# Tuning a nanobody against a Flavobacterium DUF6817 protein

The target, a DUF6817 domain-containing protein from an unclassified Flavobacterium: MIDQKYITLLDTLKFKNSFHSSRNLLTHLKGTYTVLSDWGNPQEICLAGLFHSVYGTSSFKKKSINLDKRVMVQDIIGVDSEELVYLFCVTNRKFLQQIDNENIELYNRITDENVKISNEILKSLIEIEAANLIEQFPHLFFGKKRALKYIDRISQEAKNHLSNPAQKELKKIVDQYRNKRLFF

The starting nanobody: QVQLVESGGGLVQAGGSLRLSCTASGRTSIIYRMAWFRQAPGKERDRVSAIGLSLGVTWYHDSVKGRFTISRDNAKNTVYLQMNSLKPEDTAVYYCAAIRKGGTGRKDEYDYWGQGTQVTVSS

This is the structural model for those sequences.
Amino acid sequence: MIDQKYITLLDTLKFKNSFHSSRNLLTHLKGTYTVLSDWGNPQEICLAGLFHSVYGTSSFKKKSINLDKRVMVQDIIGVDSEELVYLFCVTNRKFLQQIDNENIELYNRITDENVKISNEILKSLIEIEAANLIEQFPHLFFGKKRALKYIDRISQEAKNHLSNPAQKELKKIVDQYRNKRLFF
Amino acid sequence: QVQLVESGGGLVQAGGSLRLSCTASGRTSIIYRMAWFRQAPGKERDRVSAIGLSLGVTWYHDSVKGRFTISRDNAKNTVYLQMNSLKPEDTAVYYCAAIRKGGTGRKDEYDYWGQGTQVTVSS
Repeated sequence: MIDQKYITLLDTLKFKNSFHSSRNLLTHLKGTYTVLSDWGNPQEICLAGLFHSVYGTSSFKKKSINLDKRVMVQDIIGVDSEELVYLFCVTNRKFLQQIDNENIELYNRITDENVKISNEILKSLIEIEAANLIEQFPHLFFGKKRALKYIDRISQEAKNHLSNPAQKELKKIVDQYRNKRLFF
Repeated sequence: QVQLVESGGGLVQAGGSLRLSCTASGRTSIIYRMAWFRQAPGKERDRVSAIGLSLGVTWYHDSVKGRFTISRDNAKNTVYLQMNSLKPEDTAVYYCAAIRKGGTGRKDEYDYWGQGTQVTVSS
């Protein structure tokens, strides 16, 4: 169960009644938390999932990111969770390209710099991305084929970076969609 | 108020090593990220390396990648810059700087600065 103080924070940030892809954004954010929790992730990662788009979405330009509320978020979810949220929001999310690199770097679109992260941070970001995709996938009206290809890529390329429950669920979704195509 | 104090500068021959330290004091709980800047005579101050105090996310200027390592000890409110394979071009005054919580992480957001420590690399 998600502590009410986190829902109150999201309401304060005006996420309660917002929509994303014809769906209530708050419902998606709570769903992402739940997926991460069901996979056995620690609270810090689950909270990063709950807040994963509060500064902006992955498809927006640099000037669309709003970082004015970082202190408020840091004070309530903790600095470790908030740093994951920050990285998820501001980097180009080319996580799979970094797997097996000795030096793991992500491009920060706000600072125009590559930042170096640990493999443990990379694992956390991939897990959050997987949960984000799994939660959204059944509700997509458009782009489902593209989303499925990305889910399949994550399941194949990041299998040693995902938790075992995450890996299993990604494979399940790929298999289910492939079977539907075979019946038509 | 936050005070930053650098130490560890000095004179070293090319190929040598130095380790800089920067200790923060005062209201250190408001600091989010710390960095090392340097300024050579006649040149603009430029950022050398930075580290986030939460997850330890780091950044390096291309001119120092592979030779310099930034690290932190949060219990001591201290960041370090290990400088290996030093070159005469590394000669500069090195400054410690910090961003407070809420910053975006851009280099123009550094609000707190130390007095600087001289590093001189001889041929």

The site combines the target's helical residues R70, V79, D80, E83, L84, Y86 and I121 with a strand from E113 to K116 and loop residues such as L67 and I110. The nanobody's CDR2 loop spans the helices and strand, CDR1 meets target R70 and E83, and CDR3 reaches target L67 and I110.

Nothing here has been measured: structures and effects on binding are all model predictions. Residues are numbered sequentially along each chain, without an antibody scheme. Every change is made to the nanobody, and each step starts from the working design, the best so far.

## 1. Y32->R

Y32->R is predicted to be very harmful. The tyrosine lies against target R70 and E83 and hydrogen-bonds to both. With arginine, the model cannot place the nanobody reliably. A positive charge might suit E83, but repulsion from R70 and loss of the ring plausibly outweigh that. The starting design stays.

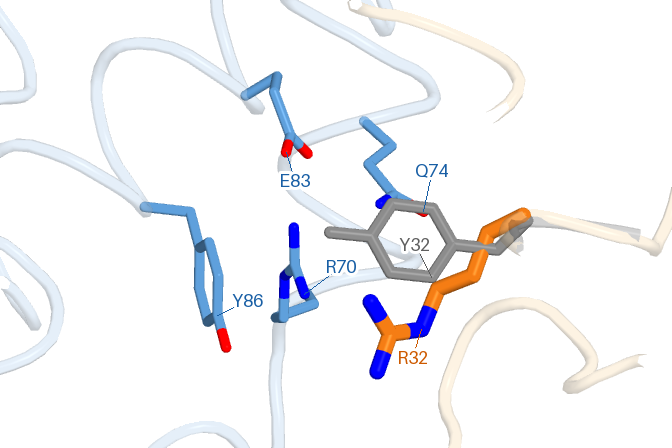
Y32->R overlaid on the earlier pose, with the old side chain gray, the new one orange, and target R70, Q74, E83 and Y86 blue. Dashes in these pictures mark polar contacts in a single prediction; the discussion ignores those that don't recur across predictions.

## 2. T104->V

This CDR3 change is predicted to be helpful. Threonine touches target L67 and I110, and its backbone hydrogen-bonds to target Y86. Valine keeps all of that and also rests against Y86, while nanobody R106 gains a hydrogen bond to the I110 backbone. Trading a hydroxyl for a methyl probably suits this greasy patch. V104 joins the working design.

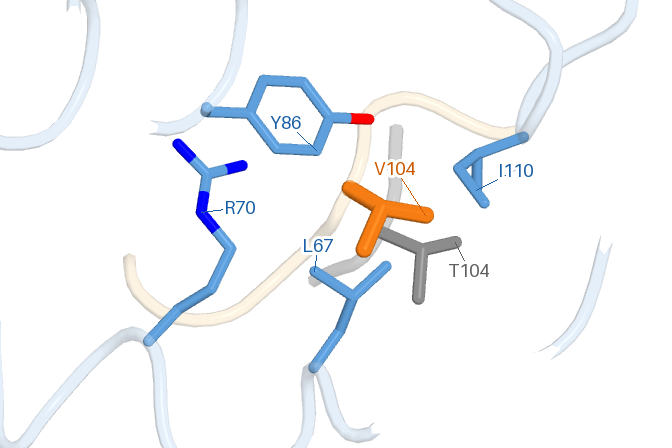
T104->V among target L67, R70, Y86 and I110.

## 3. G52->T + S54->A

Together, these changes are predicted to be helpful. G52 has no lasting target contact, whereas threonine touches and hydrogen-bonds to target E83. S54 by now only grazes the target, and alanine settles against target V79. Nanobody L55 gains a backbone hydrogen bond to E83 as nanobody Y32 lets go of it.

A closer CDR2 grip on E83 may explain the gain, though neither change is tried alone. Both are carried forward.

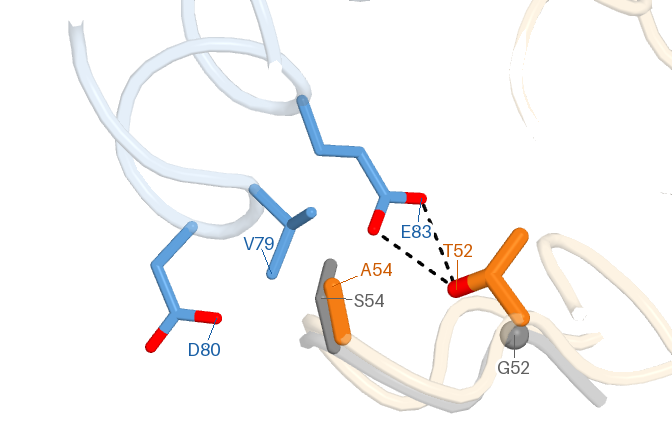
G52->T + S54->A beside target V79, D80 and E83.

## 4. A54->W + W59->K

The pair is predicted to be very harmful and is dropped. The nanobody adopts a different pose, in which position 54 leaves target V79 for E44, I45, D80 and E120, hydrogen-bonding to the last. Lysine at 59 loses the contact that tryptophan makes with target E113. The bulky W54 may not fit the original pose, but either change could be responsible.

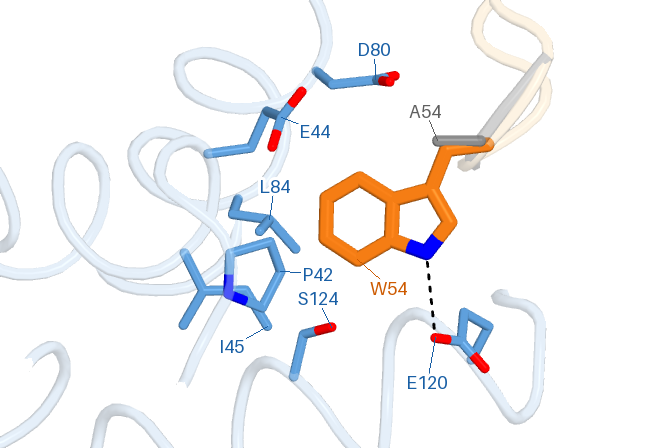
A54->W near target E44, I45, D80 and E120, with the old binder overlaid on the new pose.

## 5. T58->A

Alanine here is predicted to be harmless, with no real gain. T58 hydrogen-bonds to target K116 backbone to backbone, and alanine does the same, probably because that bond needs no particular side chain. Nanobody R106 slips off target T111 at no evident cost. The working design keeps T58.

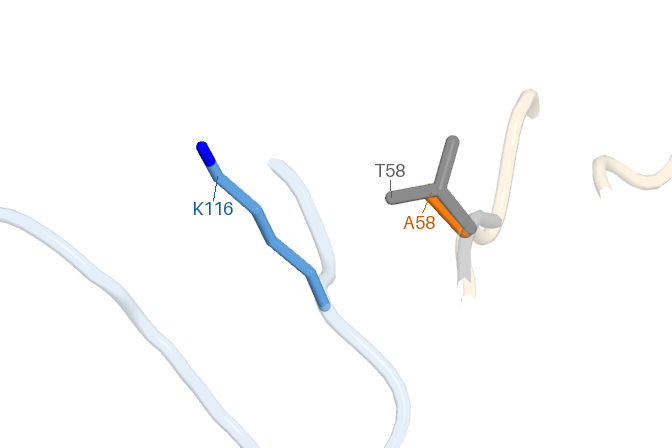
T58->A opposite target K116.

## 6. V57->Y

V57->Y is predicted to be very harmful. Valine nestles against target V115 and I117, while the tyrosine variant has no trustworthy placement. A large ring with a polar tip is probably too much for this hydrophobic space. Valine stays.

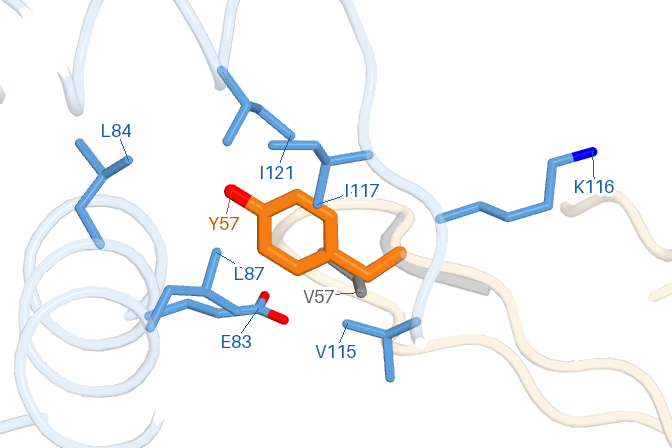
V57->Y overlaid on the earlier pose, near target L87, V115, I117 and I121.

## 7. A54->S

Restoring serine is predicted to be neutral. Like alanine, it touches target V79. It also adds a hydrogen bond to target E83, which nanobody V57 now contacts too. The new bond may only repay the cost of taking a hydroxyl out of water. A54 stays, but the result suggests that T52 supplies the gain in step 3.

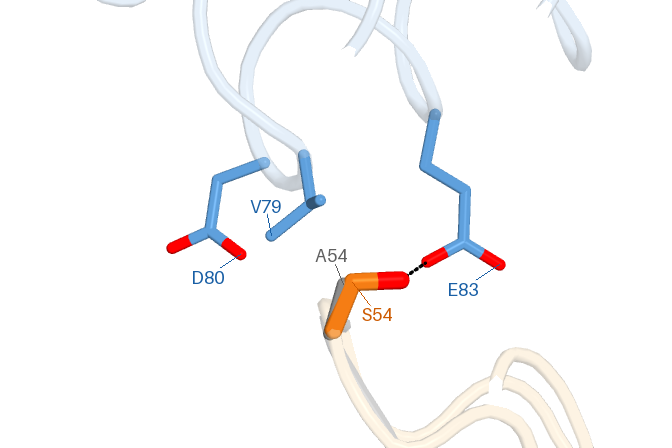
A54->S beside target V79, D80 and E83.

## 8. V57->M + T58->Y

This combination is predicted to be harmful and is set aside. Methionine keeps valine's contact with target I117 but trades V115 for E83 and L87. Y58 preserves the backbone bond to target K116 and also leans on that residue. Nanobody Y32 regains its hydrogen bond to E83, while nanobody K65 loses its salt bridge to target E105. The longer methionine may fit poorly, though this step alone cannot divide the blame.

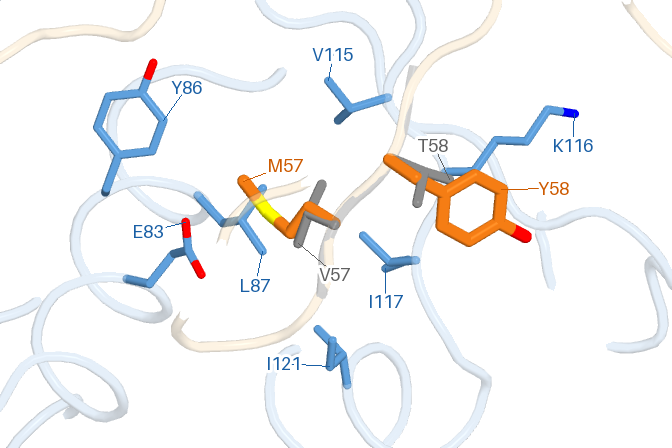
V57->M + T58->Y with target E83, L87, V115, K116 and I117.

## 9. R106->K

Swapping one positive side chain for another is predicted to be harmless. Arginine touches target T111 and hydrogen-bonds to the backbone of target I110. Lysine lies against both without that bond, which suggests the bond adds little. With nothing gained, R106 remains.

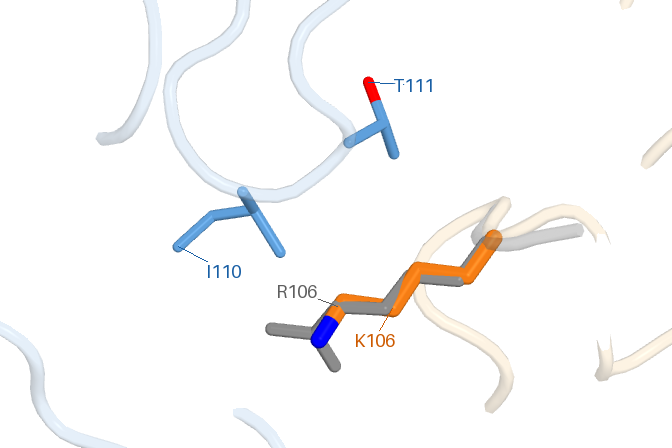
R106->K next to target I110 and T111.

## 10. T58->Y

On its own, T58->Y is predicted to be neutral, and it is not adopted. Tyrosine keeps the backbone bond to target K116 and adds packing there. The bridge from nanobody K65 to target E105 breaks again, now without a penalty. That points to V57->M, alone or in combination, as the trouble in step 8.

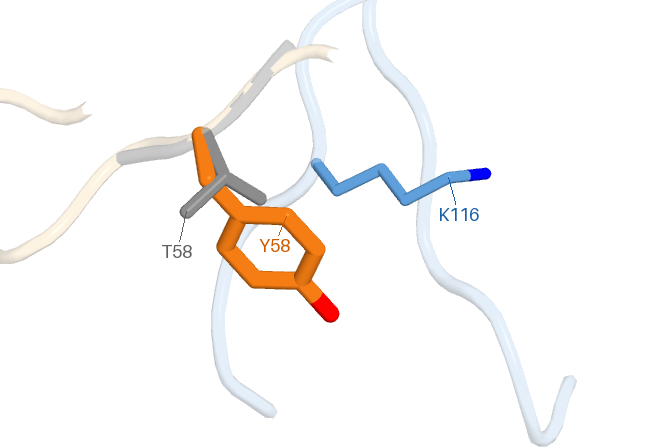
T58->Y alongside target K116.

## 11. R33->Q + A54->S

These two changes are predicted to be harmless but bring no advance. In the working design, R33 forms a salt bridge with target E113, whereas glutamine finds no stable partner. S54 keeps target V79, adds D80 and hydrogen-bonds to E83, and nanobody R106 loses target T111.

Since serine alone is neutral, the R33 bridge looks dispensable, perhaps because nanobody R47 also pairs with E113. Neither change is kept.

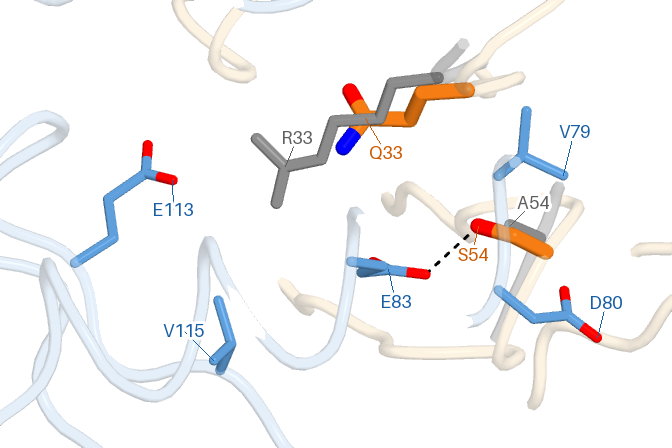
R33->Q + A54->S with target V79, D80, E83 and E113.

## 12. L55->R

Arginine at 55 is predicted to be very harmful. Leucine sits among target D80, E83, L84 and I121, with its backbone bonded to E83. The variant yields no dependable pose. Despite the acidic neighbors, this spot seems to call for nonpolar packing, and a long charged side chain would sit badly against L84 and I121. Leucine stays.

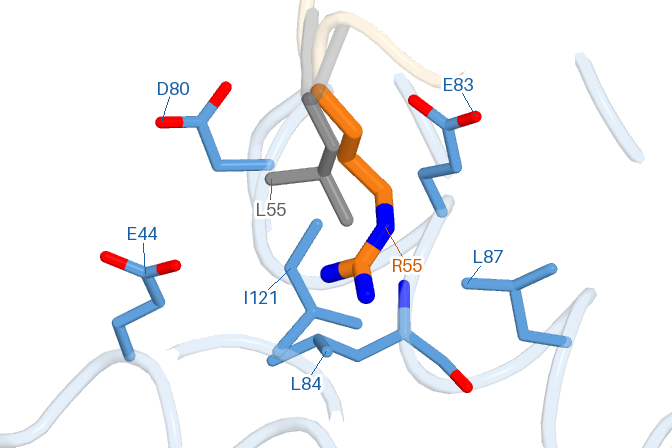
L55->R overlaid on the earlier pose, among target D80, E83, L84 and I121.

## 13. G103->Y + G105->N

Replacing these CDR3 glycines is predicted to be harmful. Position 103 loses its backbone hydrogen bond to target R70, and the tyrosine finds nothing to hold. G105 only brushes target T111 and E113, while asparagine touches target L67 and bonds to R70.

The effects spread. Nanobody V104 gains contact with R70, and nanobody K107 bonds to the T111 backbone. However, nanobody Y32 and K101 stop packing against target R70 and Q74 respectively, and nanobody R33 loses its salt bridge. One or both glycines may allow a loop shape that larger residues disturb, and both stay.

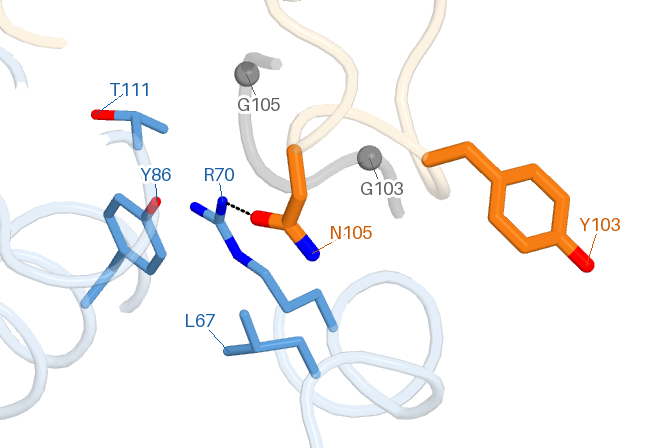
G103->Y + G105->N near target L67, R70, Y86 and T111.

## 14. A54->S + R106->K

Combined, these changes are predicted to be neutral, just as each is alone. Serine keeps target V79 and adds packing and a hydrogen bond with target E83, which nanobody V57 also touches. Lysine again rests on target I110 and T111 without arginine's hydrogen bond. The working design is unchanged.

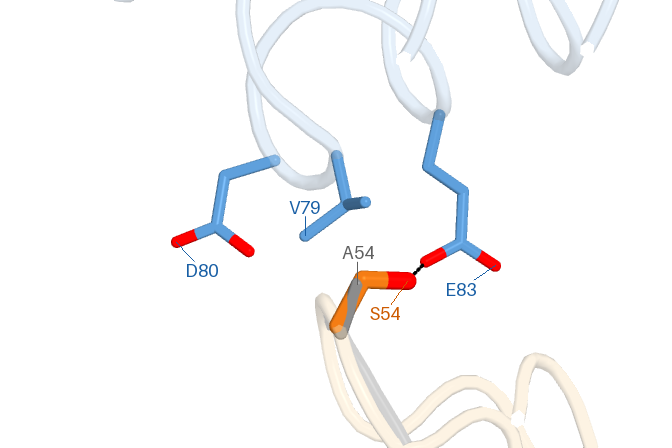
A54->S with target V79, D80 and E83.

## 15. K101->R

K101->R is predicted to be harmless, without improving matters. Lysine already touches target Q74 and forms a salt bridge with target D75. Arginine keeps both, reaches target V71 and hydrogen-bonds to Q74, but nanobody G102 loses its backbone bond to Q74. The gains and the loss may cancel. K101 remains.

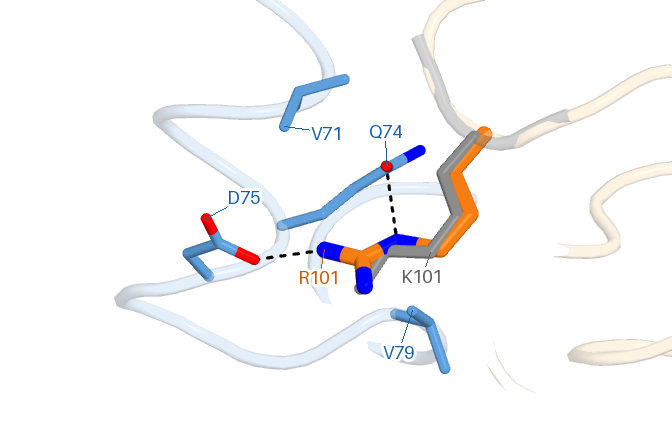
K101->R beside target V71, Q74 and D75.

## 16. T52->Y + L55->H

This pair is predicted to be very harmful and is discarded. T52 and L55 both grip target E83, and leucine also contacts target D80, L84 and I121. With two rings in their place, the model settles on no convincing pose. Crowding around E83 or histidine's polarity could be the cause, and the two changes cannot be separated here.

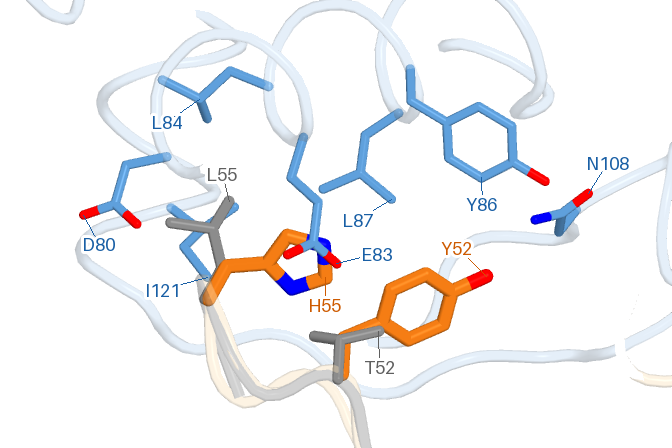
T52->Y + L55->H overlaid on the earlier pose, near target D80, E83, L84 and I121.

## 17. V57->Y + W59->N

The double change is predicted to be very harmful. V57 normally meets target V115 and I117, and W59 lies against target E113, but the variant cannot be positioned with confidence. V57->Y does comparable damage alone, so this shows only that asparagine at 59 fails to rescue it. Neither is kept.

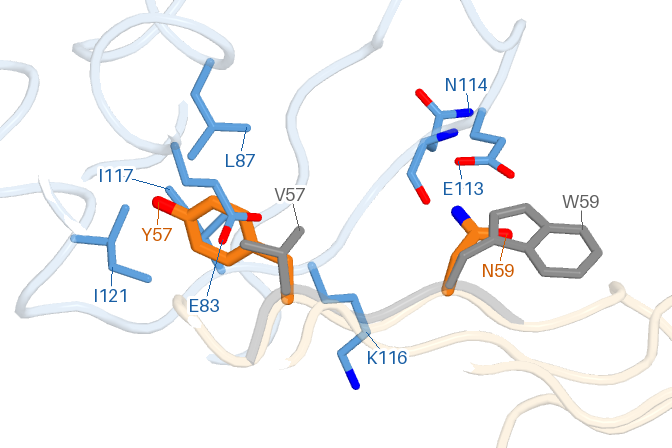
V57->Y + W59->N overlaid on the earlier pose, near target L87, E113, K116 and I117.

## 18. L55->I

Isoleucine at 55 is predicted to be harmless. It reproduces leucine's contacts with target D80, E83, L84 and I121, including the backbone bond, and nanobody V57 picks up target L87. Similar size and hydrophobicity seem to matter more than where the side chain branches. With no clear gain, L55 stays.

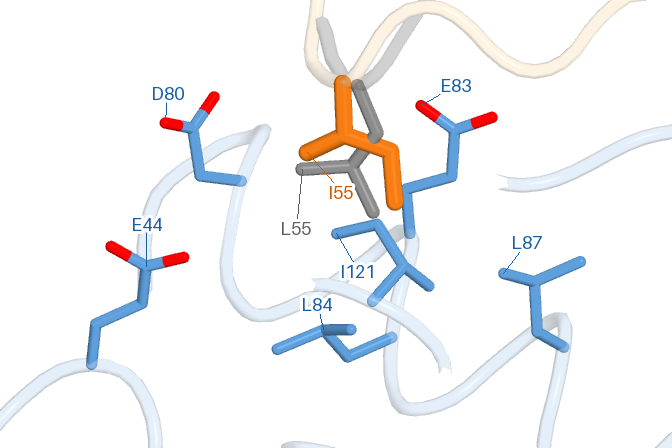
L55->I among target D80, E83, L84 and I121.

## The final design

The best design carries G52->T + S54->A + T104->V: QVQLVESGGGLVQAGGSLRLSCTASGRTSIIYRMAWFRQAPGKERDRVSAITLALGVTWYHDSVKGRFTISRDNAKNTVYLQMNSLKPEDTAVYYCAAIRKGGVGRKDEYDYWGQGTQVTVSS

It is predicted to be a large improvement on the start, and the model is confident in its interface.

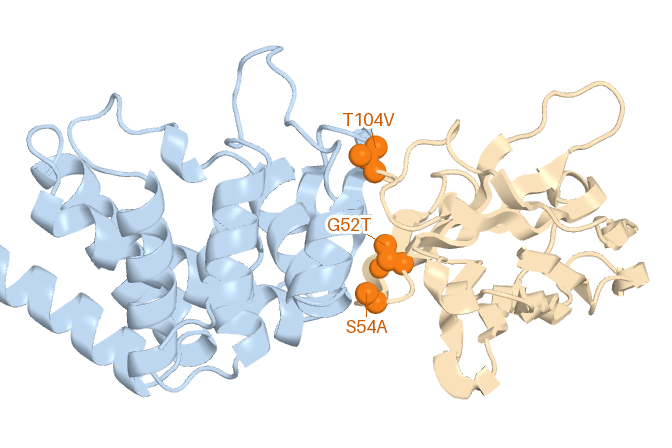
The final complex, with the target pale blue, the nanobody pale orange and the side chains that differ from the start as orange spheres.

## What this target wants

The predictions favor a compact CDR2 around target E83 and its hydrophobic neighbors. On the nanobody, that means threonine at 52 to hydrogen-bond with E83, alanine or serine at 54, leucine or isoleucine at 55 against target L84 and I121, and valine at 57 against target V115 and I117. Position 58 bonds through its backbone and accepts threonine, alanine or tyrosine.

In CDR3, they favor valine at 104 for the patch of target L67, Y86 and I110, with glycines on either side. Lysine and arginine serve about equally at 101, opposite target D75, and at 106. In CDR1, tyrosine at 32 suits target R70, whereas the salt bridges from nanobody R33 and framework K65 each appear optional.

The models argue against arginine at nanobody position 32 or 55, even with acids nearby, and against tyrosine or probably methionine at 57. Rings at 52 or 54, histidine at 55, and replacing W59 or the two glycines also deserve caution, although that evidence comes only from paired changes.